Scientist: The target is a nitroreductase family deazaflavin-dependent oxidoreductase from Actinomycetes: MNRVEHTGHMRNTQRPSPPTGVKRRLLRAPVTLYRWHLGGLLGHRFLLLEHVGRRSGKTRQVVLEVVDHDDASDSWVVAAGYGTASDWYRNLTAHPRARVQVGRRRSEVEADFLGTEEGGDLMAYYGSVHPRIGVRLCKSMGFDVDGTPEDFREAGRHIHFVRLRPVRA

The starting binder is a nanobody: QVQLQESGGGLVQAGGSLRLSCVASGRTDSINWMVWFRQAPGKERKFVAAINDGTIIYAESVKGRFTISRDNAKNTVHLQMNSLKPEDTAVYYCHSGRLFSRPSYWGKGTQVTVSS

Predicted complex (target, then binder):
């Protein structure tokens, strides 16, 4: 057992904060592209999330990598990495209604937060079907994985996934 | 284009078993992964099991109870579901394709209902 209950120190089931510096720079650059209405150039692998700041009430924007798209429900899954380090994740927790842009298409969505077991299942499947993309995703979240479904599953249990479902009347 | 047809659903008591089948037809020579998803009433569609030539993957909630297999034709996959629980009640969908791949193919689904 590698969990240390008292590590200052104590992290219940969460891992140390992932490295965030490089990731933040990449997210800012794509947001600028979307703000200039060039989002169509990024295709379906990225989405622009427009959401409400939990303290300010102001509109916030971030570009996120899409992990999964369910064609039937037209929903998108995105990842936050370790814990609640991401401001956009915390903002969506407080205010789960948001707007997304994927390519040139815009829609209003509601956030549904995947549990630990579902996150593990998703990553085991996603990483096995797309091993190079899966390894890169895990590495960007602070995990080195060996490419086995079991290692992808373990990484997925620690990644916070959010499903963005279109709001329907 | 690929057509997927599920069969084998039904009503069964808790603890019982069902065997689902998914037959792929049409242009199936590019199919690599065959996947089962399920959707409970009012819930999102969730992964159940997947198979390709070298790998089988199960959701944790079904591991040890469900077995995915592929027929010799490789155009048919089965889901043997044992020790069924009321929580397994859902429409079960067969899926062929990859995440972010186009086209992505889905069956129409088969209902599984597990009574207590």
């Amino acid at each position: 057992m590698n969990r240390v209950e008292h590590t200052g120190h104590m992290r219940n089931t969460q891992r140390p904060s992932p490295p965030t510096g490089v990731k933040r720079r990449l997210l800012r650059a794509p947001v600028t592209l979307y703000r200039w209405h060039l989002g169509g150039l990024l295709g379906h692998r990225f989405l622009l999330l427009e959401h409400v700041g939990r303290r300010s009430g102001k509109t916030r924007q971030v570009v996120l990598e899409v992990v999964d798209h369910d064609d039937a429900s037209d929903s998108w899954v995105v990842a936050a990495g370790y814990g609640t380090a991401s401001d956009w994740y915390r903002n969506l927790t407080a205010h789960p209604r948001a707007r997304v842009q994927v390519g040139r298409r815009r829609s209003e969505v509601e956030a549904d937060f995947l549990g630990t077991e579902e996150g593990g299942d998703l990553m085991a499947y996603y990483g096995s079907v797309h091993p190079r993309i899966g390894v890169r995703l895990c590495k960007s979240m602070g995990f080195d994985v060996d490419g086995t479904p079991e290692d992808f599953r373990e990484a997925g249990r620690h990644i916070h996934f959010v499903r963005l479902r279109p709001v329907r009347a | 284009q690929v057509q997927l047809q599920e069969s084998g659903g039904g009503l069964v008591q808790a603890g019982g078993s069902l065997r689902l089948s998914c037959v792929a037809s049409g242009r199936t020579d590019s199919i690599n992964w065959m996947v089962w998803f399920r959707q409970a009433p009012g819930k999102e569609r969730k992964f159940v099991a997947a198979i390709n030539d070298g790998t089988i993957i199960y959701a944790e909630s079904v591991k040890g109870r469900f077995t995915i297999s592929r027929d010799n034709a490789k155009n048919t996959v089965h889901l043997q579901m044992n020790s069924l629980k009321p929580e397994d009640t859902a429409v079960y969908y067969c899926h062929s394709g990859r995440l972010f791949s186009r086209p992505s193919y889905w069956g129409k689904g088969t209902q599984v209902t597990v009574s207590s």

How does it sit, numbering each chain sequentially?

Colleague: All structures and outcomes here are computed predictions, unverified by measurement. The binder's Val35, Phe47 and Ala50 gather around target Tyr125, and its Trp33 rests on target Ser128 and Val129. In the binder's CDR3 loop, Leu99 and Phe100 lie against target Asp68 and Tyr126. Framework residues Glu44, Lys46 and Glu60 form salt bridges with target Arg165, Glu118 and Arg153, respectively.

Scientist: What do p.Trp33Phe and p.Thr55Ile together do to binding?

Colleague: They are predicted to impair it severely. They shrink the CDR1 ring over target Ser128 and Val129 and remove a CDR2 hydroxyl near target Pro149. No reliable pose emerges, and this trial cannot separate the substitutions.

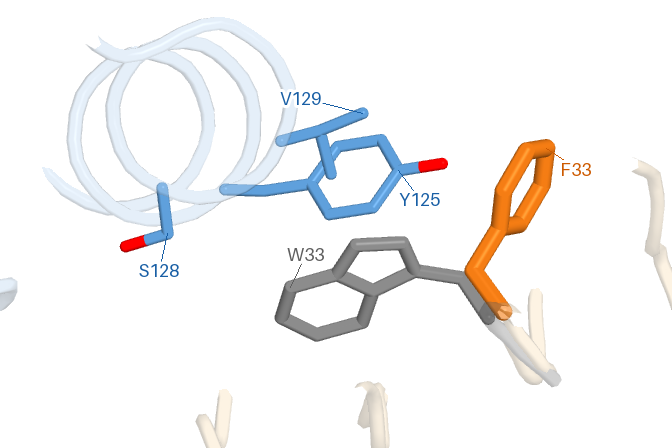
Binder p.Trp33Phe is laid onto the earlier pose, with the old side chain gray, the new one orange, and target Tyr125, Ser128 and Val129 blue. Dashes in these pictures mark polar contacts in a single prediction; only those that persist from model to model count as bonds in the text.

Scientist: Is p.Trp33Tyr tolerated without loss of affinity?

Colleague: No, predicted affinity falls sharply, and the binder has no convincing placement. Tyrosine is still aromatic, so this version of the binder may depend on tryptophan's broader cover of target Ser128 and Val129.

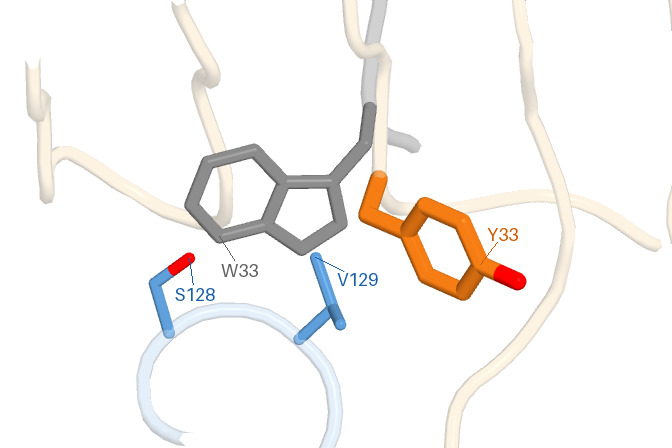
Binder p.Trp33Tyr is shown with target Ser128 and Val129.

Scientist: Before I order p.Leu99Lys, does it hurt binding?

Colleague: No, it is predicted to be essentially neutral, and it is not kept. Leucine lies against target Asp68, Tyr125, Tyr126 and His130, with a backbone hydrogen bond to His130, whereas lysine only grazes that area. The contacts don't explain why this costs so little.

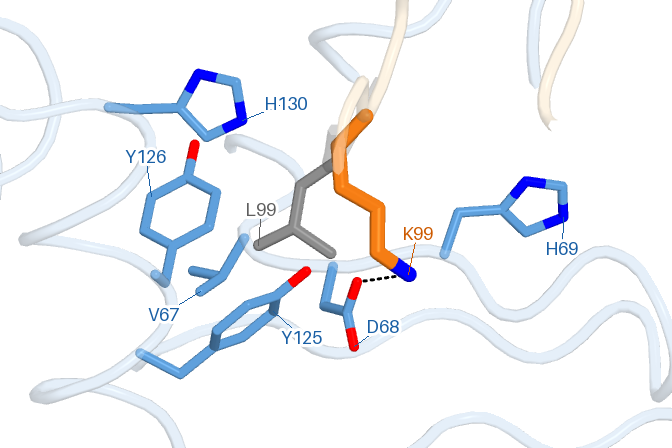
Binder p.Leu99Lys is shown with target Asp68, Tyr125, Tyr126 and His130.

Scientist: Does p.Trp33Glu leave binding unchanged?

Colleague: No, predicted binding goes far down, with no dependable pose. A charged carboxylate is probably a poor replacement for a ring against the target's nonpolar Val129.

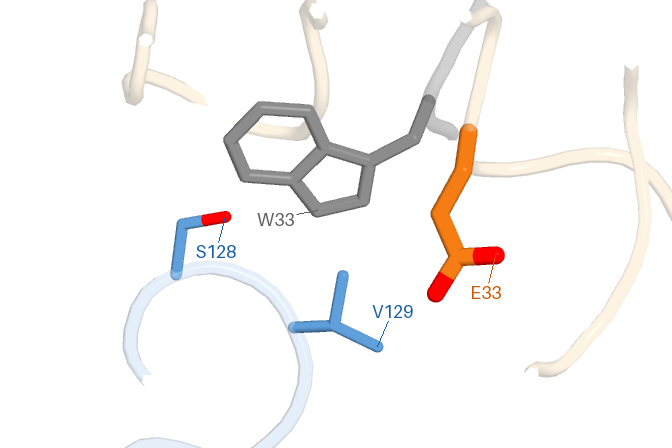
Binder p.Trp33Glu is shown with target Ser128 and Val129.

Scientist: Does p.Ala59Arg make the binder stickier?

Colleague: No, it is modelled as much less sticky. This CDR2 alanine only brushes target Asp121. Arginine could in principle pair with that acid, but no credible pose results, perhaps because of its bulk or repulsion from target Arg153.

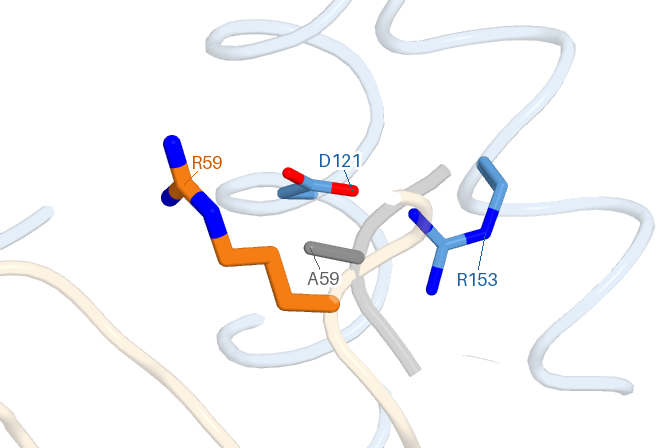
Binder p.Ala59Arg is shown with target Asp121 and Arg153.

Scientist: Is it true that p.Phe100Glu would leave binding unaffected?

Colleague: No, binding is predicted to rise, and this becomes the working design. Phenylalanine lies against target Val66, Val67, Asp68 and Tyr126, while glutamate finds no lasting partner, and binder Leu99 also leaves target Tyr126. These losses don't account for the gain.

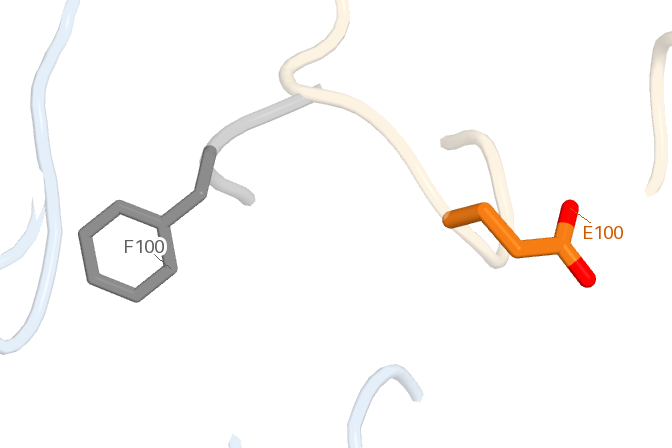
Binder p.Phe100Glu is shown with the old binder laid onto the new pose.

Scientist: Explain what p.Ile57Glu does to binding.

Colleague: It greatly impairs predicted binding, leaving the pose uncertain. This CDR2 isoleucine sits against target Ala124 and Pro149, a nonpolar patch that probably cannot compensate for burying a charge.

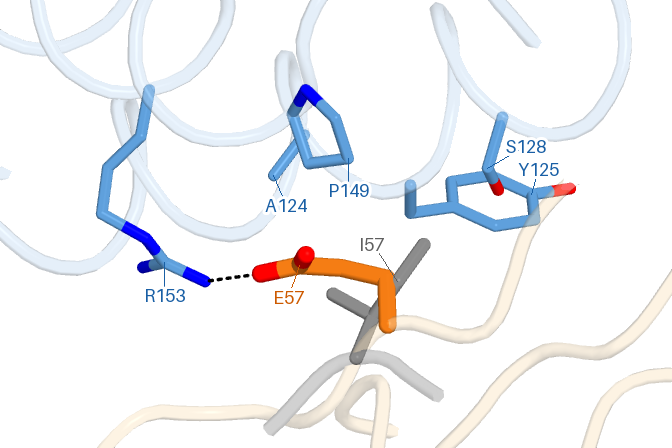
Binder p.Ile57Glu is shown with target Ala124, Pro149 and their neighbors.

Scientist: Are p.Trp33Tyr and p.Ile57Val tolerated together?

Colleague: Yes, predicted affinity even improves, and both join the working design. Valine keeps target Ala124 and Pro149, while tyrosine keeps target Val129 but releases Ser128, whose backbone now hydrogen-bonds to binder Asn52. Binder Ala50 leaves target Tyr125, and the backbone of binder Glu100 gains hydrogen bonds to target Val129 and His130. Since tyrosine alone fares badly in the starting design, its effect seems to depend on Val57, Glu100 or both.

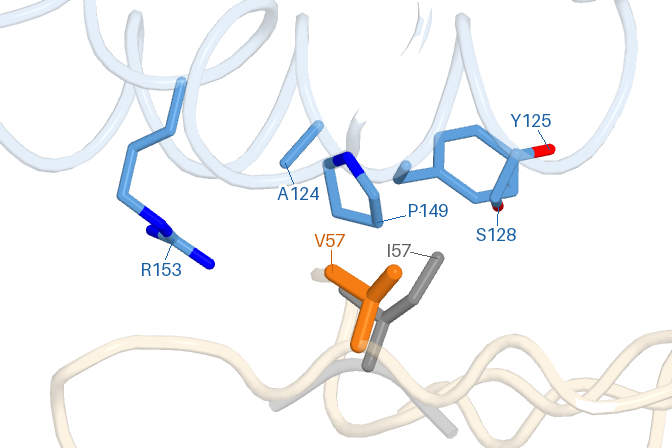
Binder p.Ile57Val is shown with target Ala124, Pro149 and their neighbors.

Scientist: Before p.Glu100Gly goes on the order sheet, does it hurt binding?

Colleague: Yes, predicted binding suffers badly. Glutamate by now lies along target His130, Pro131 and Arg132, with a salt bridge to Arg132 and a hydrogen bond to its backbone. Glycine holds none of these contacts and may also loosen CDR3.

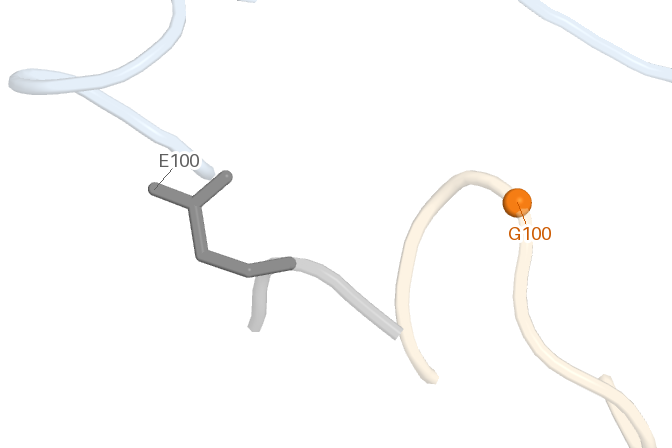
Binder p.Glu100Gly is shown with the old binder laid onto the new pose.

Scientist: Does p.Tyr33Phe leave binding unchanged?

Colleague: Yes, it is about unchanged in the prediction, so tyrosine stays. Either ring rests on target Val129, suggesting that the hydroxyl is dispensable here. Binder Glu100 loses its salt bridge to target Arg132 without evident cost.

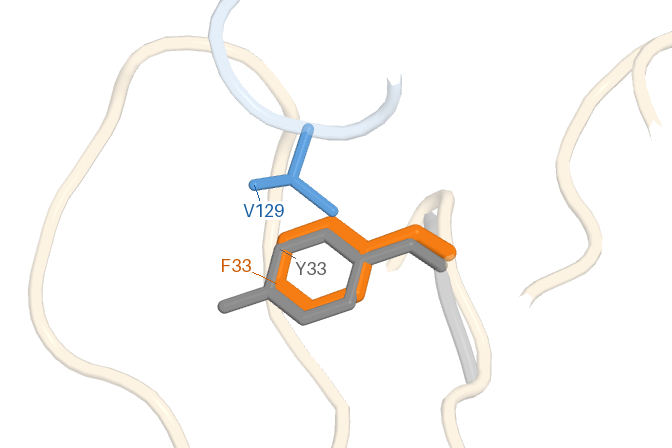
Binder p.Tyr33Phe is shown with target Val129.

Scientist: Does p.Leu99Ser make the binder stickier?

Colleague: Yes, it is predicted to be stickier, and serine enters the working design. Leucine's nonpolar contact with target Val129 gives way to a hydrogen bond to that residue's backbone, and binder Tyr33 now reaches target His130. Binder Glu100 loses its backbone bond to Val129 and its salt bridge to Arg132. A small hydroxyl-bearing side chain seems to suit this accessible stretch of target backbone.

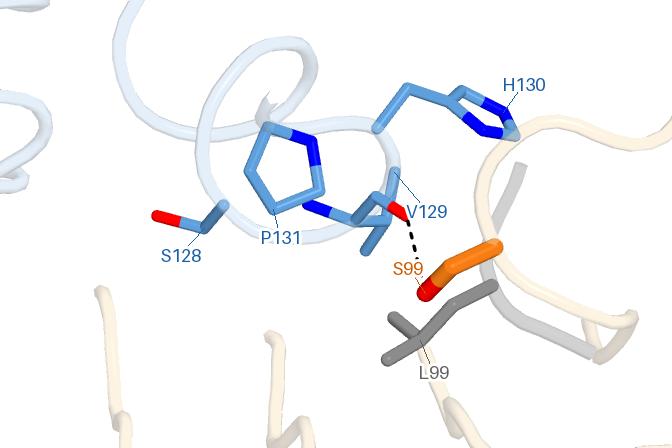
Binder p.Leu99Ser is shown with target Ser128, Val129, His130 and Pro131.

Scientist: Is it true that p.Ser101Thr would leave binding unaffected?

Colleague: Yes, computed binding is essentially unaffected, and serine stays. Either residue at this CDR3 position only skims target His130, so the added methyl probably has little to engage.

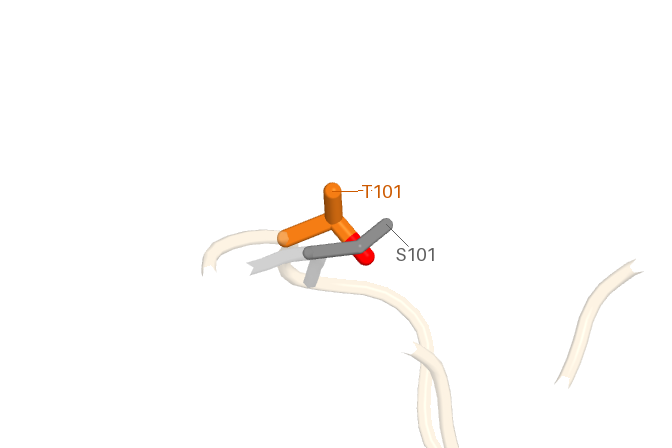
Binder p.Ser101Thr is shown in close-up.

Scientist: What does p.Tyr58Ser do to binding?

Colleague: It leaves predicted binding about the same and is not carried forward. This CDR2 residue hydrogen-bonds to target Arg153 through its backbone, which serine does too.

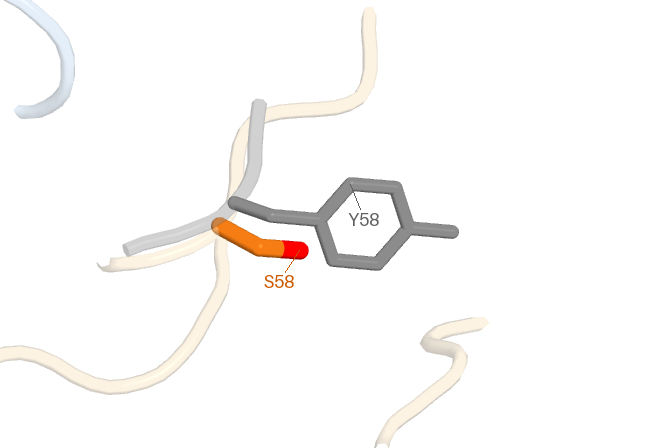
Binder p.Tyr58Ser is shown in close-up.

Scientist: Are p.Tyr33Val and p.Arg98Ser tolerated together?

Colleague: No, much of the predicted affinity is lost. Valine touches target Val129 but no longer His130, and serine in CDR3 gives up arginine's glancing contact with His130. Binder Ser99 now just leans on Val129 without its hydrogen bond, binder Glu100 loses its bond to His130, and binder Thr55 leaves target Pro149. Losing the ring may unsettle the interface, though either substitution could be responsible.

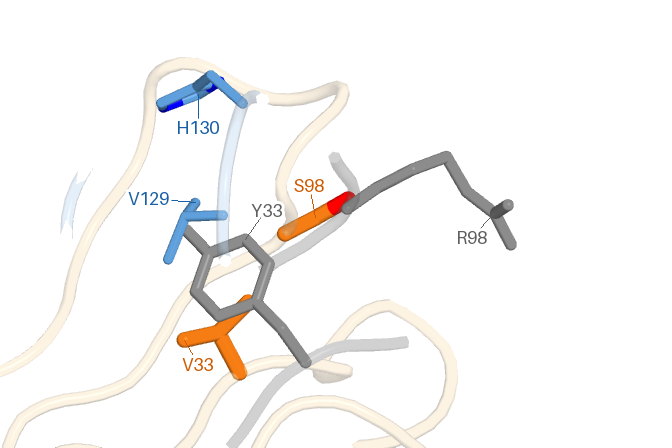
Binder p.Tyr33Val and p.Arg98Ser are shown with target Val129 and His130.

Scientist: Before I order p.Tyr33Ser with p.Glu100Tyr, do they hurt binding?

Colleague: Yes, modelled binding suffers heavily. Serine loses hold of target Val129 and His130, and the new tyrosine lies against target Arg45 instead of the stretch from His130 to Ile133. Binder Ser99 loses its hydrogen bond and Phe47 leaves target Asp121, although binder Ala50 regains target Tyr125. Both substitutions remove contacts, so neither can take all the blame.

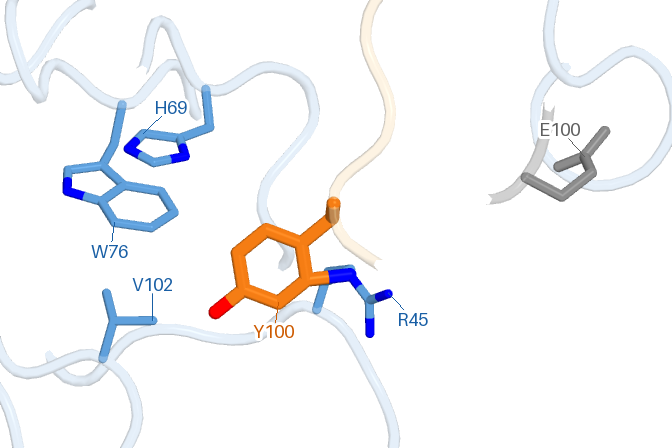
Binder p.Glu100Tyr is shown with target Arg45, His69, Trp76 and Val102, with the old binder laid onto the new pose.

Scientist: Do p.Tyr33Glu and p.Arg102Tyr leave binding unchanged?

Colleague: No, predicted binding drops steeply, with no trustworthy pose. An acid replaces the ring on target Val129 and His130, and CDR3 loses the arginine that lies against and hydrogen-bonds to target His44. The earlier glutamate trial at position 33 makes that substitution suspect, but this pair doesn't isolate it.

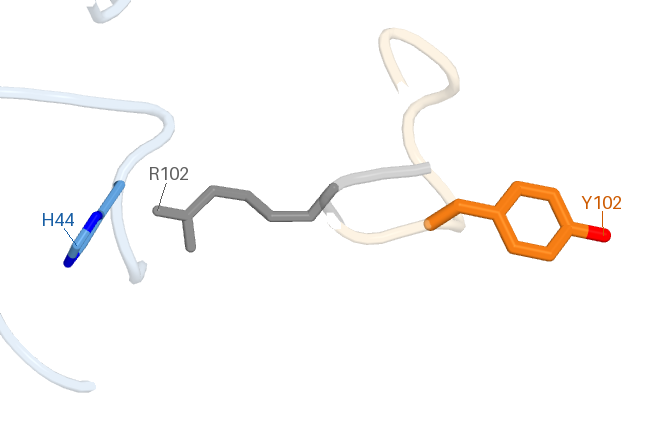
Binder p.Arg102Tyr is laid onto the earlier pose beside target His44.

Scientist: Do p.Tyr33His and p.Tyr58Asp make the binder stickier?

Colleague: No, it is expected to be far less sticky. Histidine keeps target Val129 but not His130, while aspartate preserves the backbone bond to target Arg153. Binder Ser99 gains a backbone bond to His130, but binder Glu100 loses target His130 and Pro131. The smaller, polar ring may support CDR3 less well, though the new charge could also matter.

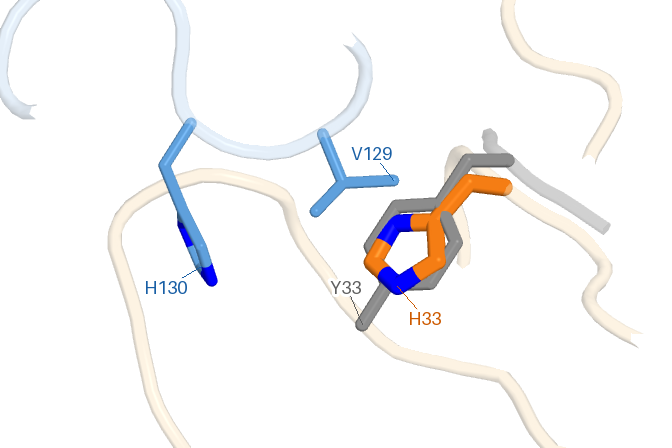
Binder p.Tyr33His is shown with target Val129 and His130.

Scientist: Which design comes out best overall?

Colleague: The one carrying p.Trp33Tyr, p.Ile57Val, p.Leu99Ser and p.Phe100Glu. It is predicted to bind far better than the start, with a confidently modelled interface: QVQLQESGGGLVQAGGSLRLSCVASGRTDSINYMVWFRQAPGKERKFVAAINDGTIVYAESVKGRFTISRDNAKNTVHLQMNSLKPEDTAVYYCHSGRSESRPSYWGKGTQVTVSS

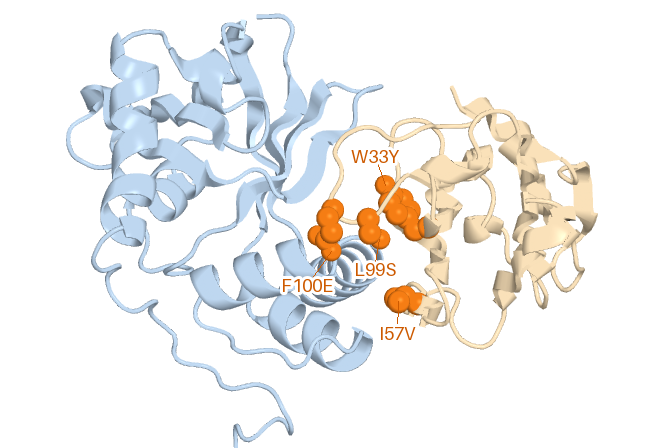
The whole complex shows the target in pale blue and the binder in pale orange, with side chains that differ from the start as orange spheres.

Scientist: So what does this target want from a binder?

Colleague: The predictions favor nonpolar cover for its helical surface: tyrosine or phenylalanine at binder position 33 over target Val129, and an aliphatic residue such as valine at 57 against target Ala124 and Pro149. Binder Val35, Phe37 and Phe47 surround target Tyr125, flanked by salt bridges from binder Lys46 and Glu60, though no trial tests these.

In CDR3, they favor polar residues that bond to target backbone: serine at 99 for Val129, and glutamate at 100 for Arg132 and Ile133. Binder Arg102 adds a hold on target His44, while binder positions 58 and 101 tolerate serine and threonine, respectively.

They argue against glutamate at binder position 33 or 57, arginine at 59 and glycine at 100. Valine, serine and histidine at 33 also look unfavorable, though each appears only in a pair. Even the preferred ring there depends on the rest of the binder, so it is best judged together with the other substitutions.